# Designing a minibinder against a MarR family regulator

The target is a DNA-binding MarR family transcriptional regulator from Actinomycetes.

Target sequence: MTAVTDSPGHTESTPYLLIRLASTVDQLFADTARTHGLTAQQAHLICRLVGGPVQMAALGRQLGLEKSGLSGLVDRVERHGLVERVRDSCDRRMWWVRLTGQGQKTAHATHEEVMAGLEALTADLGPAEADLLKAVLERLLTDAPGDAAR

Starting binder sequence: MIKIKEVDGLTKKELLKELKKLFAAMFKLLNENDGVKGMGGFHFAAADLMFAIEELEEQPDDKPPSKKQVEKMKSDLTIYKHLKKYIKKNQ

The predicted pose of the binder on its target:
Amino acid sequence: MTAVTDSPGHTESTPYLLIRLASTVDQLFADTARTHGLTAQQAHLICRLVGGPVQMAALGRQLGLEKSGLSGLVDRVERHGLVERVRDSCDRRMWWVRLTGQGQKTAHATHEEVMAGLEALTADLGPAEADLLKAVLERLLTDAPGDAAR
Amino acid sequence: MIKIKEVDGLTKKELLKELKKLFAAMFKLLNENDGVKGMGGFHFAAADLMFAIEELEEQPDDKPPSKKQVEKMKSDLTIYKHLKKYIKKNQ
Repeated sequence: MTAVTDSPGHTESTPYLLIRLASTVDQLFADTARTHGLTAQQAHLICRLVGGPVQMAALGRQLGLEKSGLSGLVDRVERHGLVERVRDSCDRRMWWVRLTGQGQKTAHATHEEVMAGLEALTADLGPAEADLLKAVLERLLTDAPGDAAR
Repeated sequence: MIKIKEVDGLTKKELLKELKKLFAAMFKLLNENDGVKGMGGFHFAAADLMFAIEELEEQPDDKPPSKKQVEKMKSDLTIYKHLKKYIKKNQ
């Protein structure tokens, strides 16, 4: 009858649950990006660009990529027609990356589906549980280590 | 920057103006602090805000903002406050 049951009287520790939640969210991002023909890293790249062009060096720092890794990532996305490199008008050795029109459409669609998937993770919570979860998450994320707590 | 309690009652034109100011402020902070680690969630939030601006721009001018759009602005103001706090803590 109950074909699959976890051990209902035993719960995982909070730190392990946090690690598992982070892994679950990462998988959701990756799976959603894949349905739009993107790796997770490519989806992160185009997400950074929705507000306008970003300098190559800054984009590398934002994504945590070394120069060669960033260049390869940008090449791949450029070949898909989603981004383009633009030379700085004042310093010709400086490059910017910006979305193409198709890139903007793809970024928007991917973003919407990621949001929907994230909302689905908590869809079965009642209103009180959802409000409590939000409050606890905000506290954890604003009071994390390094906050002087003053 | 507009206060959260002032968001209620804004027209489309007024809300759009305030959202654009908020986006510009968030975008500036994110780009000026690109060495701060762990900001991926704030970049995601900024992208979400940009898409909300685009959606509102496409609405007819005589259509008032929806309750959902107003509540989203309030949430984005809170996110901006948290971003400032995060940067200060993690500079």

All structures and binding changes here are a computational model's predictions, not measurements.

## Trial 1: D48S

Q: What does D48S do to the starting design?

A: The modelled interface holds about steady. Like aspartate, serine at binder position 48 hydrogen-bonds to and rests against the target's His111, suggesting that the negative charge is dispensable. The starting design remains the running best.

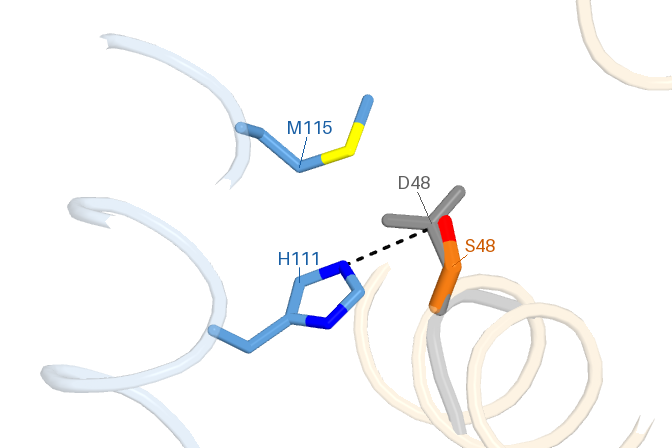
D48S beside the target's His111 and Met115, with the old side chain gray, the new one orange and target residues blue. These views use one predicted model apiece and draw its polar contacts as dashes; the text counts only contacts that most of the models share.

## Trial 2: F27R+D34S

Q: How does the design fare with F27R+D34S?

A: The modelled interface improves, making this the running best. In the binder's first helix, Phe27 lay against the target's Gly51. Arg27 instead touches Gly52 and hydrogen-bonds to the backbone of Arg48, Val50, Gly51 and Gly52, chemistry that suits a loop with exposed carbonyls. In a binder loop, Ser34 trades aspartate's salt bridge with the target's Arg61 for a hydrogen bond, and meets Ala58 and Gln62. Either mutation could contribute.

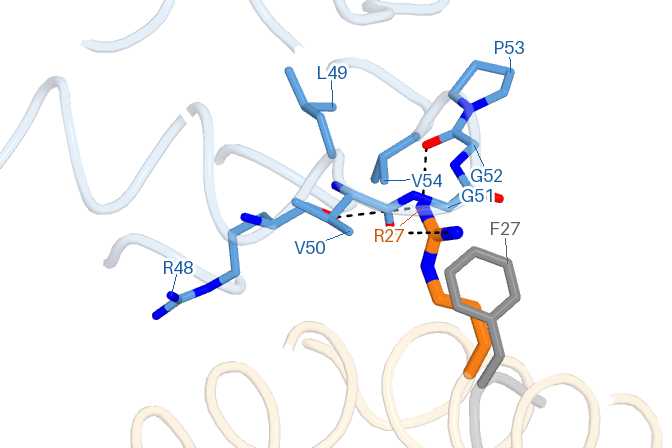
F27R beside the target stretch from Arg48 to Val54.

## Trial 3: R27M+G35Y

Q: What follows from R27M+G35Y?

A: The modelled interface deteriorates. Met27 cannot donate arginine's hydrogen bonds and makes no lasting target contact. Tyr35 leans on the target's Arg61, which glycine only grazed, but the binder's Asn31 and Ser34 lose their contacts with Gln62, and Ser34 also leaves Ala58. Neither mutation is kept.

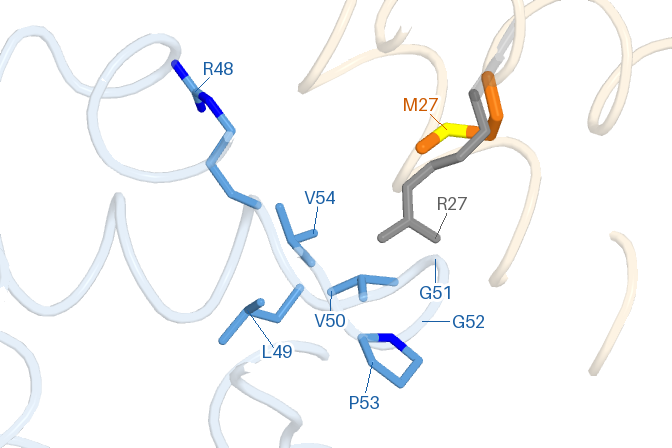
R27M with target residues Arg48 through Val54.

## Trial 4: F51V

Q: What does F51V do in the binder's second helix?

A: The modelled interface deteriorates sharply. Phe51 spans the target's Val50, Ala107, His108 and His111, whereas valine reaches only His108. Being hydrophobic is apparently insufficient without the ring's breadth. The binder's Glu55 also comes near the target's like-charged Glu112. Phe51 stays.

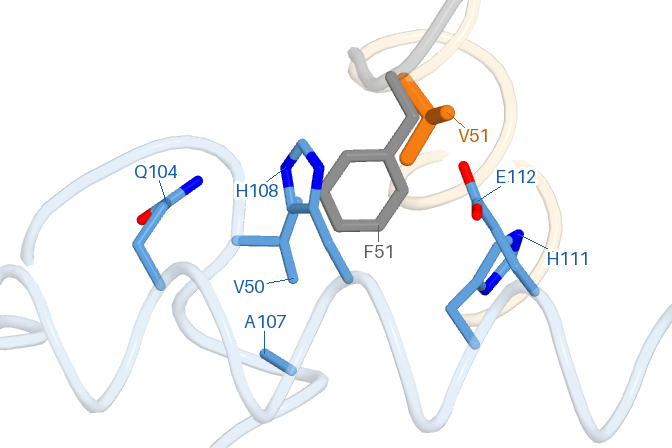
F51V among the target's Val50, Ala107, His108 and His111.

## Trial 5: F23S+H43S

Q: What comes of F23S+H43S?

A: A large deterioration of the modelled interface. Ser23 gives up phenylalanine's contact with the target's Gly51. Ser43 only brushes the target's Arg48, where histidine lay against both Arg48 and Gln62. The binder's Asn31 gains a hydrogen bond to Arg48, but the combined loss of packing probably outweighs it. Both mutations are dropped.

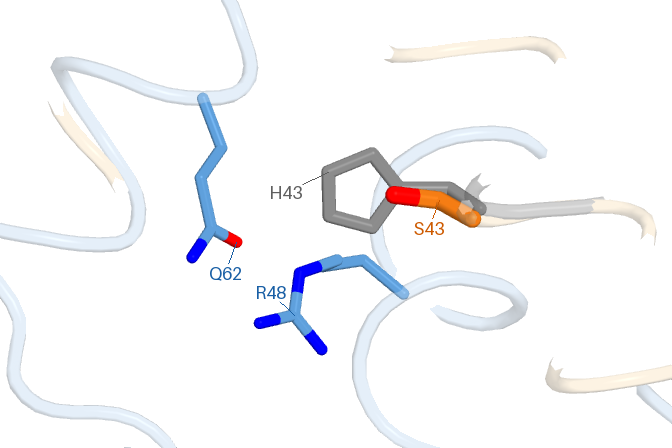
H43S near the target's Arg48 and Gln62.

## Trial 6: F44Q+D48G

Q: How does the second helix respond to F44Q+D48G?

A: The modelled interface deteriorates severely, and the binder cannot be placed reliably. Phe44 covered the target's His111, Val114 and Met115, while Asp48 hydrogen-bonded to His111. Polar glutamine may suit that largely hydrophobic patch poorly, and glycine may loosen the helix, but the effects cannot be separated. The running best stands.

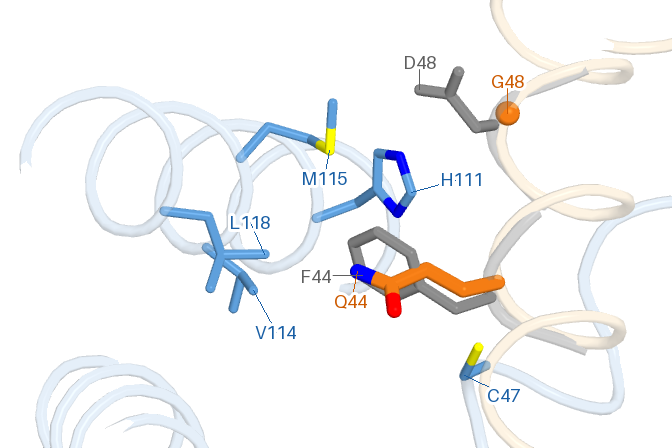
F44Q+D48G laid onto the earlier pose, near the target's His111, Val114 and Met115.

## Trial 7: R27V

Q: What happens with R27V?

A: The modelled interface deteriorates greatly. Short, nonpolar valine loses arginine's hydrogen bonds to the target loop and finds no stable contact. The binder's Met50 also leaves the target's Gly51, and Glu54 loses its hydrogen bond to Gln104. This single mutation supports a role for Arg27 itself, which is retained.

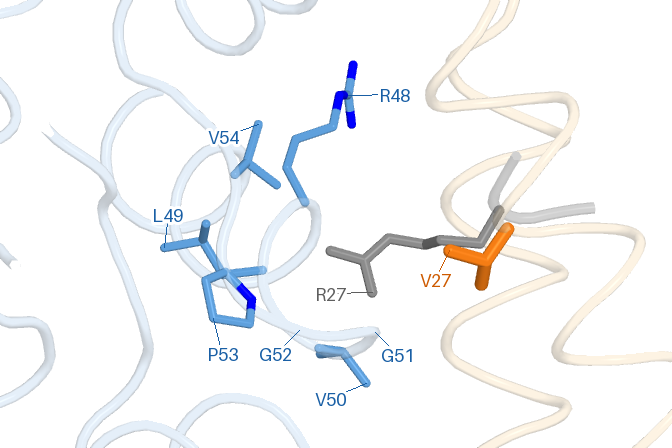
R27V next to the target segment from Arg48 to Val54.

## Trial 8: H43Q

Q: Where does H43Q leave the design?

A: The modelled interface deteriorates. Gln43 keeps contact with the target's Arg48 and adds a hydrogen bond to it, but loses histidine's packing against Gln62. Touching both residues may matter more than the extra bond. His43 stays.

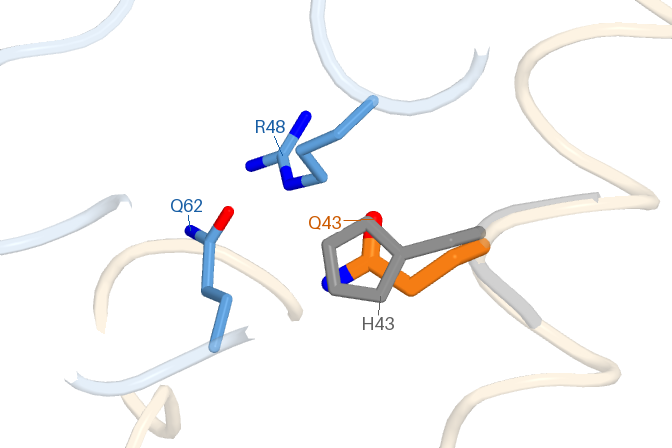
H43Q with the target's Arg48 and Gln62.

## Trial 9: R27Y

Q: What is the effect of R27Y?

A: The modelled interface deteriorates. Tyr27 rests on the target's Gly51 and hydrogen-bonds to the backbone of Arg48 and Gly52, but lacks arginine's bonds to Val50 and Gly51. The binder's Ala47 and Met50 also lose packing on this loop. A hydroxyl seems only a partial substitute for arginine's branched tip, and the mutation is discarded.

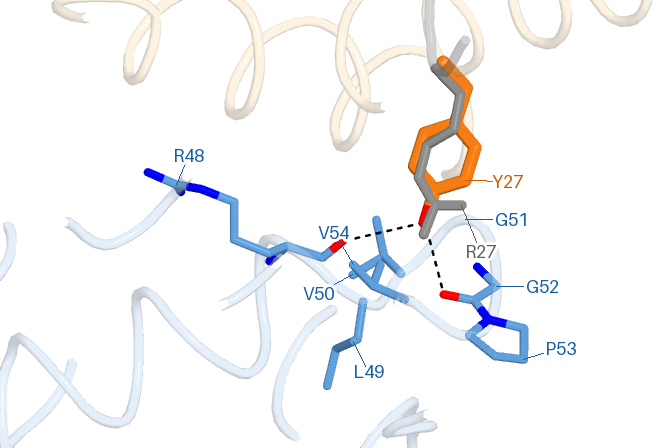
R27Y alongside target residues Arg48 to Val54.

## Trial 10: F44M

Q: How does F44M turn out?

A: The modelled interface deteriorates steeply. Phenylalanine sat firmly against the target's His111, Val114 and Met115, while methionine merely skims these and Cys47. Both are hydrophobic, so the flat, rigid ring probably provides the fit. Phe44 remains.

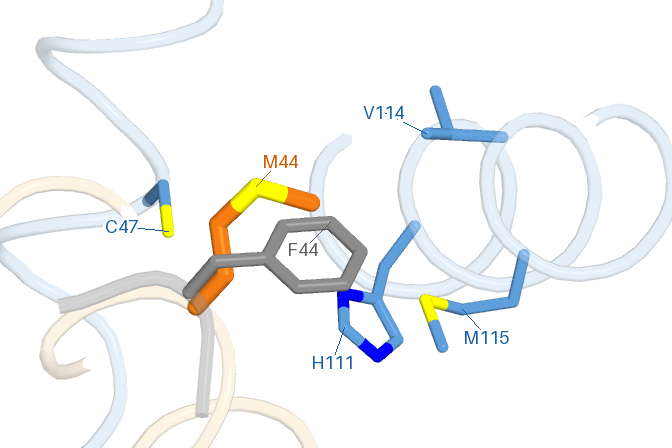
F44M facing the target's Cys47, His111, Val114 and Met115.

## Trial 11: A47W

Q: What does A47W bring to the second helix?

A: A major deterioration of the modelled interface. Alanine touched the target's Val50, and tryptophan adds Cys47, Ala107, Thr110 and His111. However, the binder's Met50 loses the target's Gly51, and Glu54 loses its bond to Gln104. The bulky ring may displace the helix despite touching more surface. Ala47 stays.

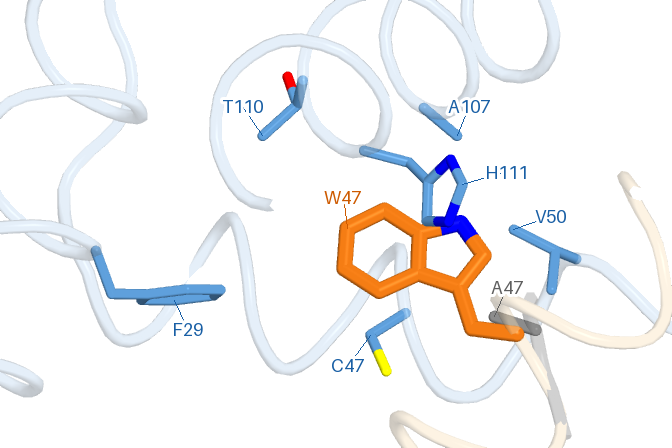
A47W amid the target's Cys47, Val50, Ala107, Thr110 and His111.

## Trial 12: H43N

Q: What changes with H43N?

A: The modelled interface deteriorates, so the mutation is left behind. Asn43 still meets the target's Arg48 but not Gln62, and the binder's Arg27 stops packing against the target's Gly52. As with glutamine, an amide seems unable to span the gap that histidine fills.

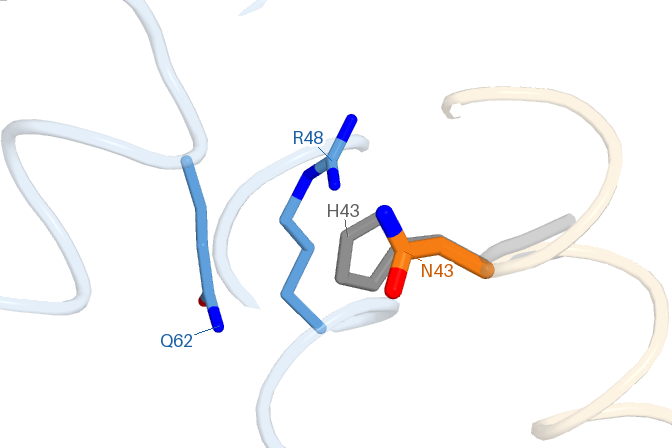
H43N beside the target's Arg48 and Gln62.

## Trial 13: M50Y

Q: How does the design respond to M50Y?

A: The modelled interface improves, and this becomes the running best. Tyr50 lies against the target's Val50 and Gly51, just as methionine did. Meanwhile the binder's Arg27 loses its hydrogen bond to Gly51, and Glu54 its bond to Gln104. A flat ring might cover the loop more snugly, but the contacts alone do not explain the gain.

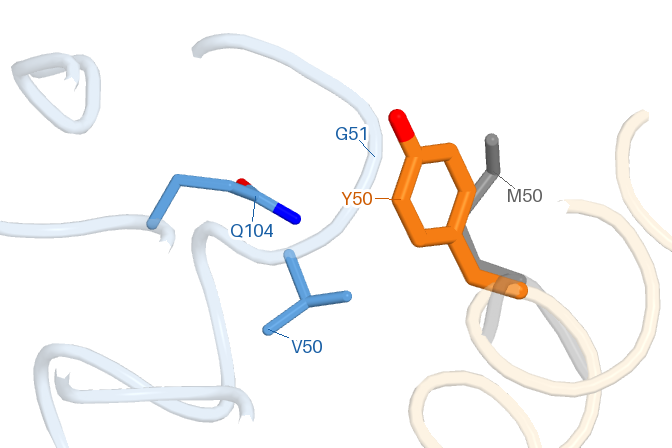
M50Y with the target's Val50, Gly51 and Gln104.

## Trial 14: S34R

Q: What does S34R do in the binder's loop?

A: The modelled interface deteriorates drastically, with no dependable placement of the binder. Serine nestled against the target's Ala58 and Gln62 and hydrogen-bonded to Arg61. Arginine could crowd that spot and repel Arg61, though no reliable structure confirms this. Ser34 is retained.

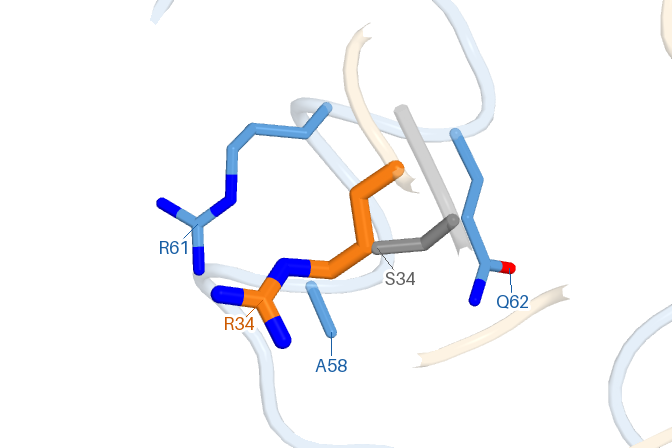
S34R near the target's Ala58, Arg61 and Gln62.

## Trial 15: F23Q+A47R

Q: What results from F23Q+A47R?

A: The modelled interface deteriorates heavily. Gln23 hardly reaches the target's Gly51, which phenylalanine covered. Arg47 keeps alanine's contact with the target's Val50 and adds hydrogen bonds to His111 and the Cys47 backbone, but sits near positively charged Arg48. The binder's Arg27 loses its bond to Arg48, and Phe51 leaves Ala107. Crowding, repulsion and lost packing could all contribute, and neither mutation is kept.

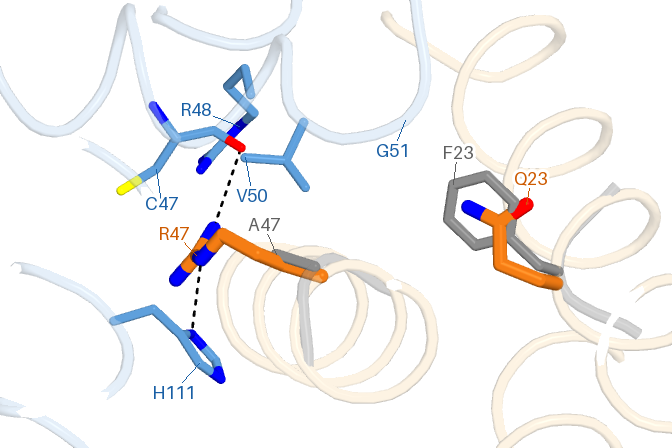
A47R+F23Q around the target's Cys47, Arg48, Val50, Gly51 and His111.

## Trial 16: F51N

Q: How does F51N compare with the running best?

A: The modelled interface deteriorates by a wide margin. Asn51 touches and hydrogen-bonds to the target's His108 but abandons Val50, Ala107 and His111. The binder's Arg27 also shifts its bonds along the target loop. As with valine, the smaller side chain probably leaves too much uncovered. Phe51 stays.

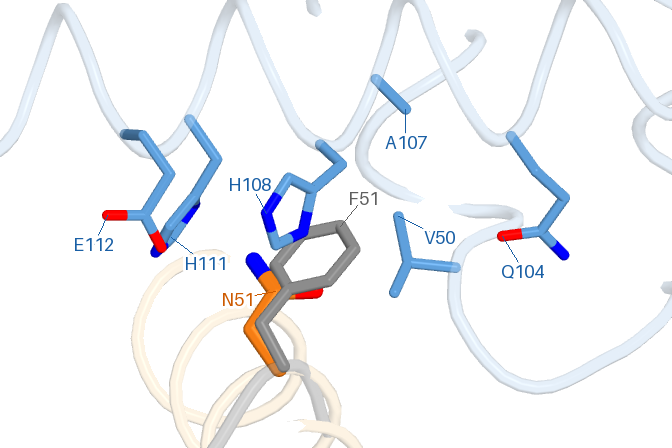
F51N opposite the target's Val50, Ala107, His108 and His111.

## Trial 17: D48E+F51K

Q: What happens when D48E+F51K is introduced?

A: The modelled interface deteriorates severely, and the binder's position becomes uncertain. Asp48 and Phe51 both met the target's His111, with the ring also covering Val50, Ala107 and His108. Losing Phe51 is a plausible cause given the earlier replacements, though the longer glutamate is not tested alone. Both mutations are discarded.

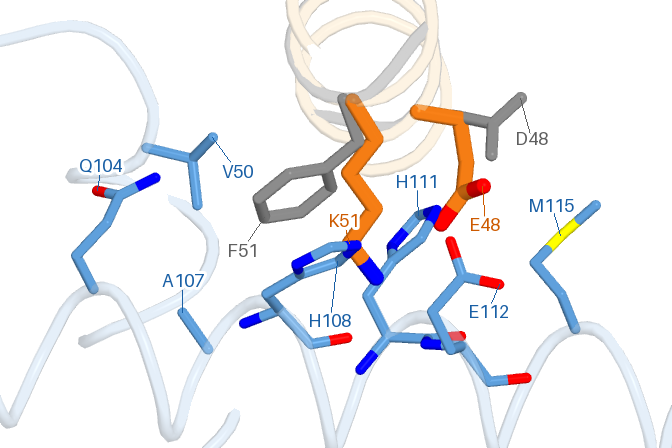
D48E+F51K laid onto the earlier pose, near the target's Val50, Ala107, His108 and His111.

## Trial 18: R27E+N31D

Q: How does the first helix fare with R27E+N31D?

A: The modelled interface deteriorates strongly. Glu27 cannot donate arginine's hydrogen bonds to the target backbone and makes no persistent contact. Asp31 only grazes the target's Gln62, to which asparagine hydrogen-bonded. The binder's Ser34 and Ala47 lose packing too. Together, the acidic replacements seem ill suited to these hydrogen-bond acceptors, and the running best is unchanged.

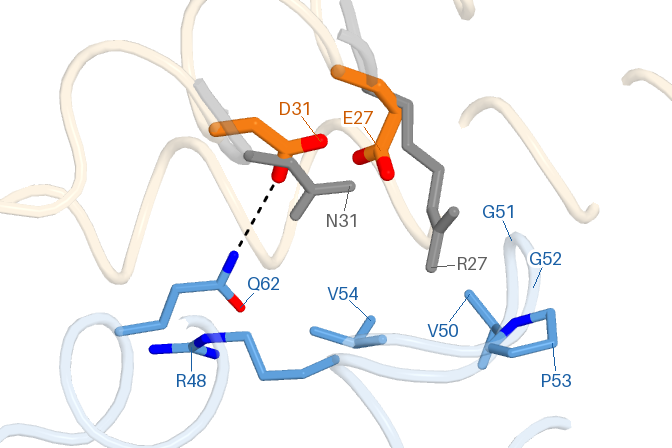
R27E+N31D beside the target's Arg48, Val50, Gly51, Gly52 and Gln62.

## The final design

The overall best carries F27R+D34S+M50Y. Its modelled interface is confidently predicted and greatly improved over the start.

Final binder sequence: MIKIKEVDGLTKKELLKELKKLFAAMRKLLNENSGVKGMGGFHFAAADLYFAIEELEEQPDDKPPSKKQVEKMKSDLTIYKHLKKYIKKNQ

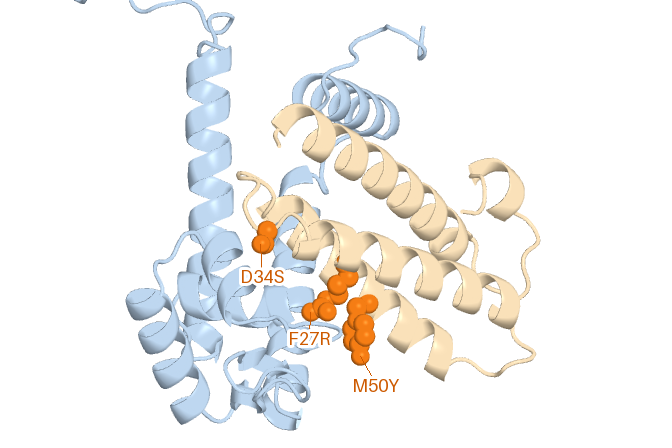
The final complex, with the target pale blue, the binder pale orange and side chains that differ from the start as orange spheres.

## What this target wants from a binder

The predictions favor aromatic rings on the binder's second helix: Phe44 against the target's His111, Val114 and Met115, and Phe51 across Val50, Ala107, His108 and His111. Between them, binder position 47 appears to need a small side chain, while position 48 accepts aspartate or serine as a hydrogen-bond partner for His111.

At the target's Val50–Gly52 loop, they favor Arg27 donating hydrogen bonds to the backbone, with Tyr50 packing alongside. Phe23 also covers Gly51, though it is never changed alone. Near the target's Gln62, the preferred arrangement has His43 reaching across to Arg48, Asn31 forming a hydrogen bond and a compact Ser34 bonding to Arg61.

The predictions argue against replacing Phe44 or Phe51 with nonaromatic residues, removing Arg27 or His43, or placing bulky or positive side chains at binder positions 34 and 47. Added contacts repeatedly fail to help when existing ones are lost.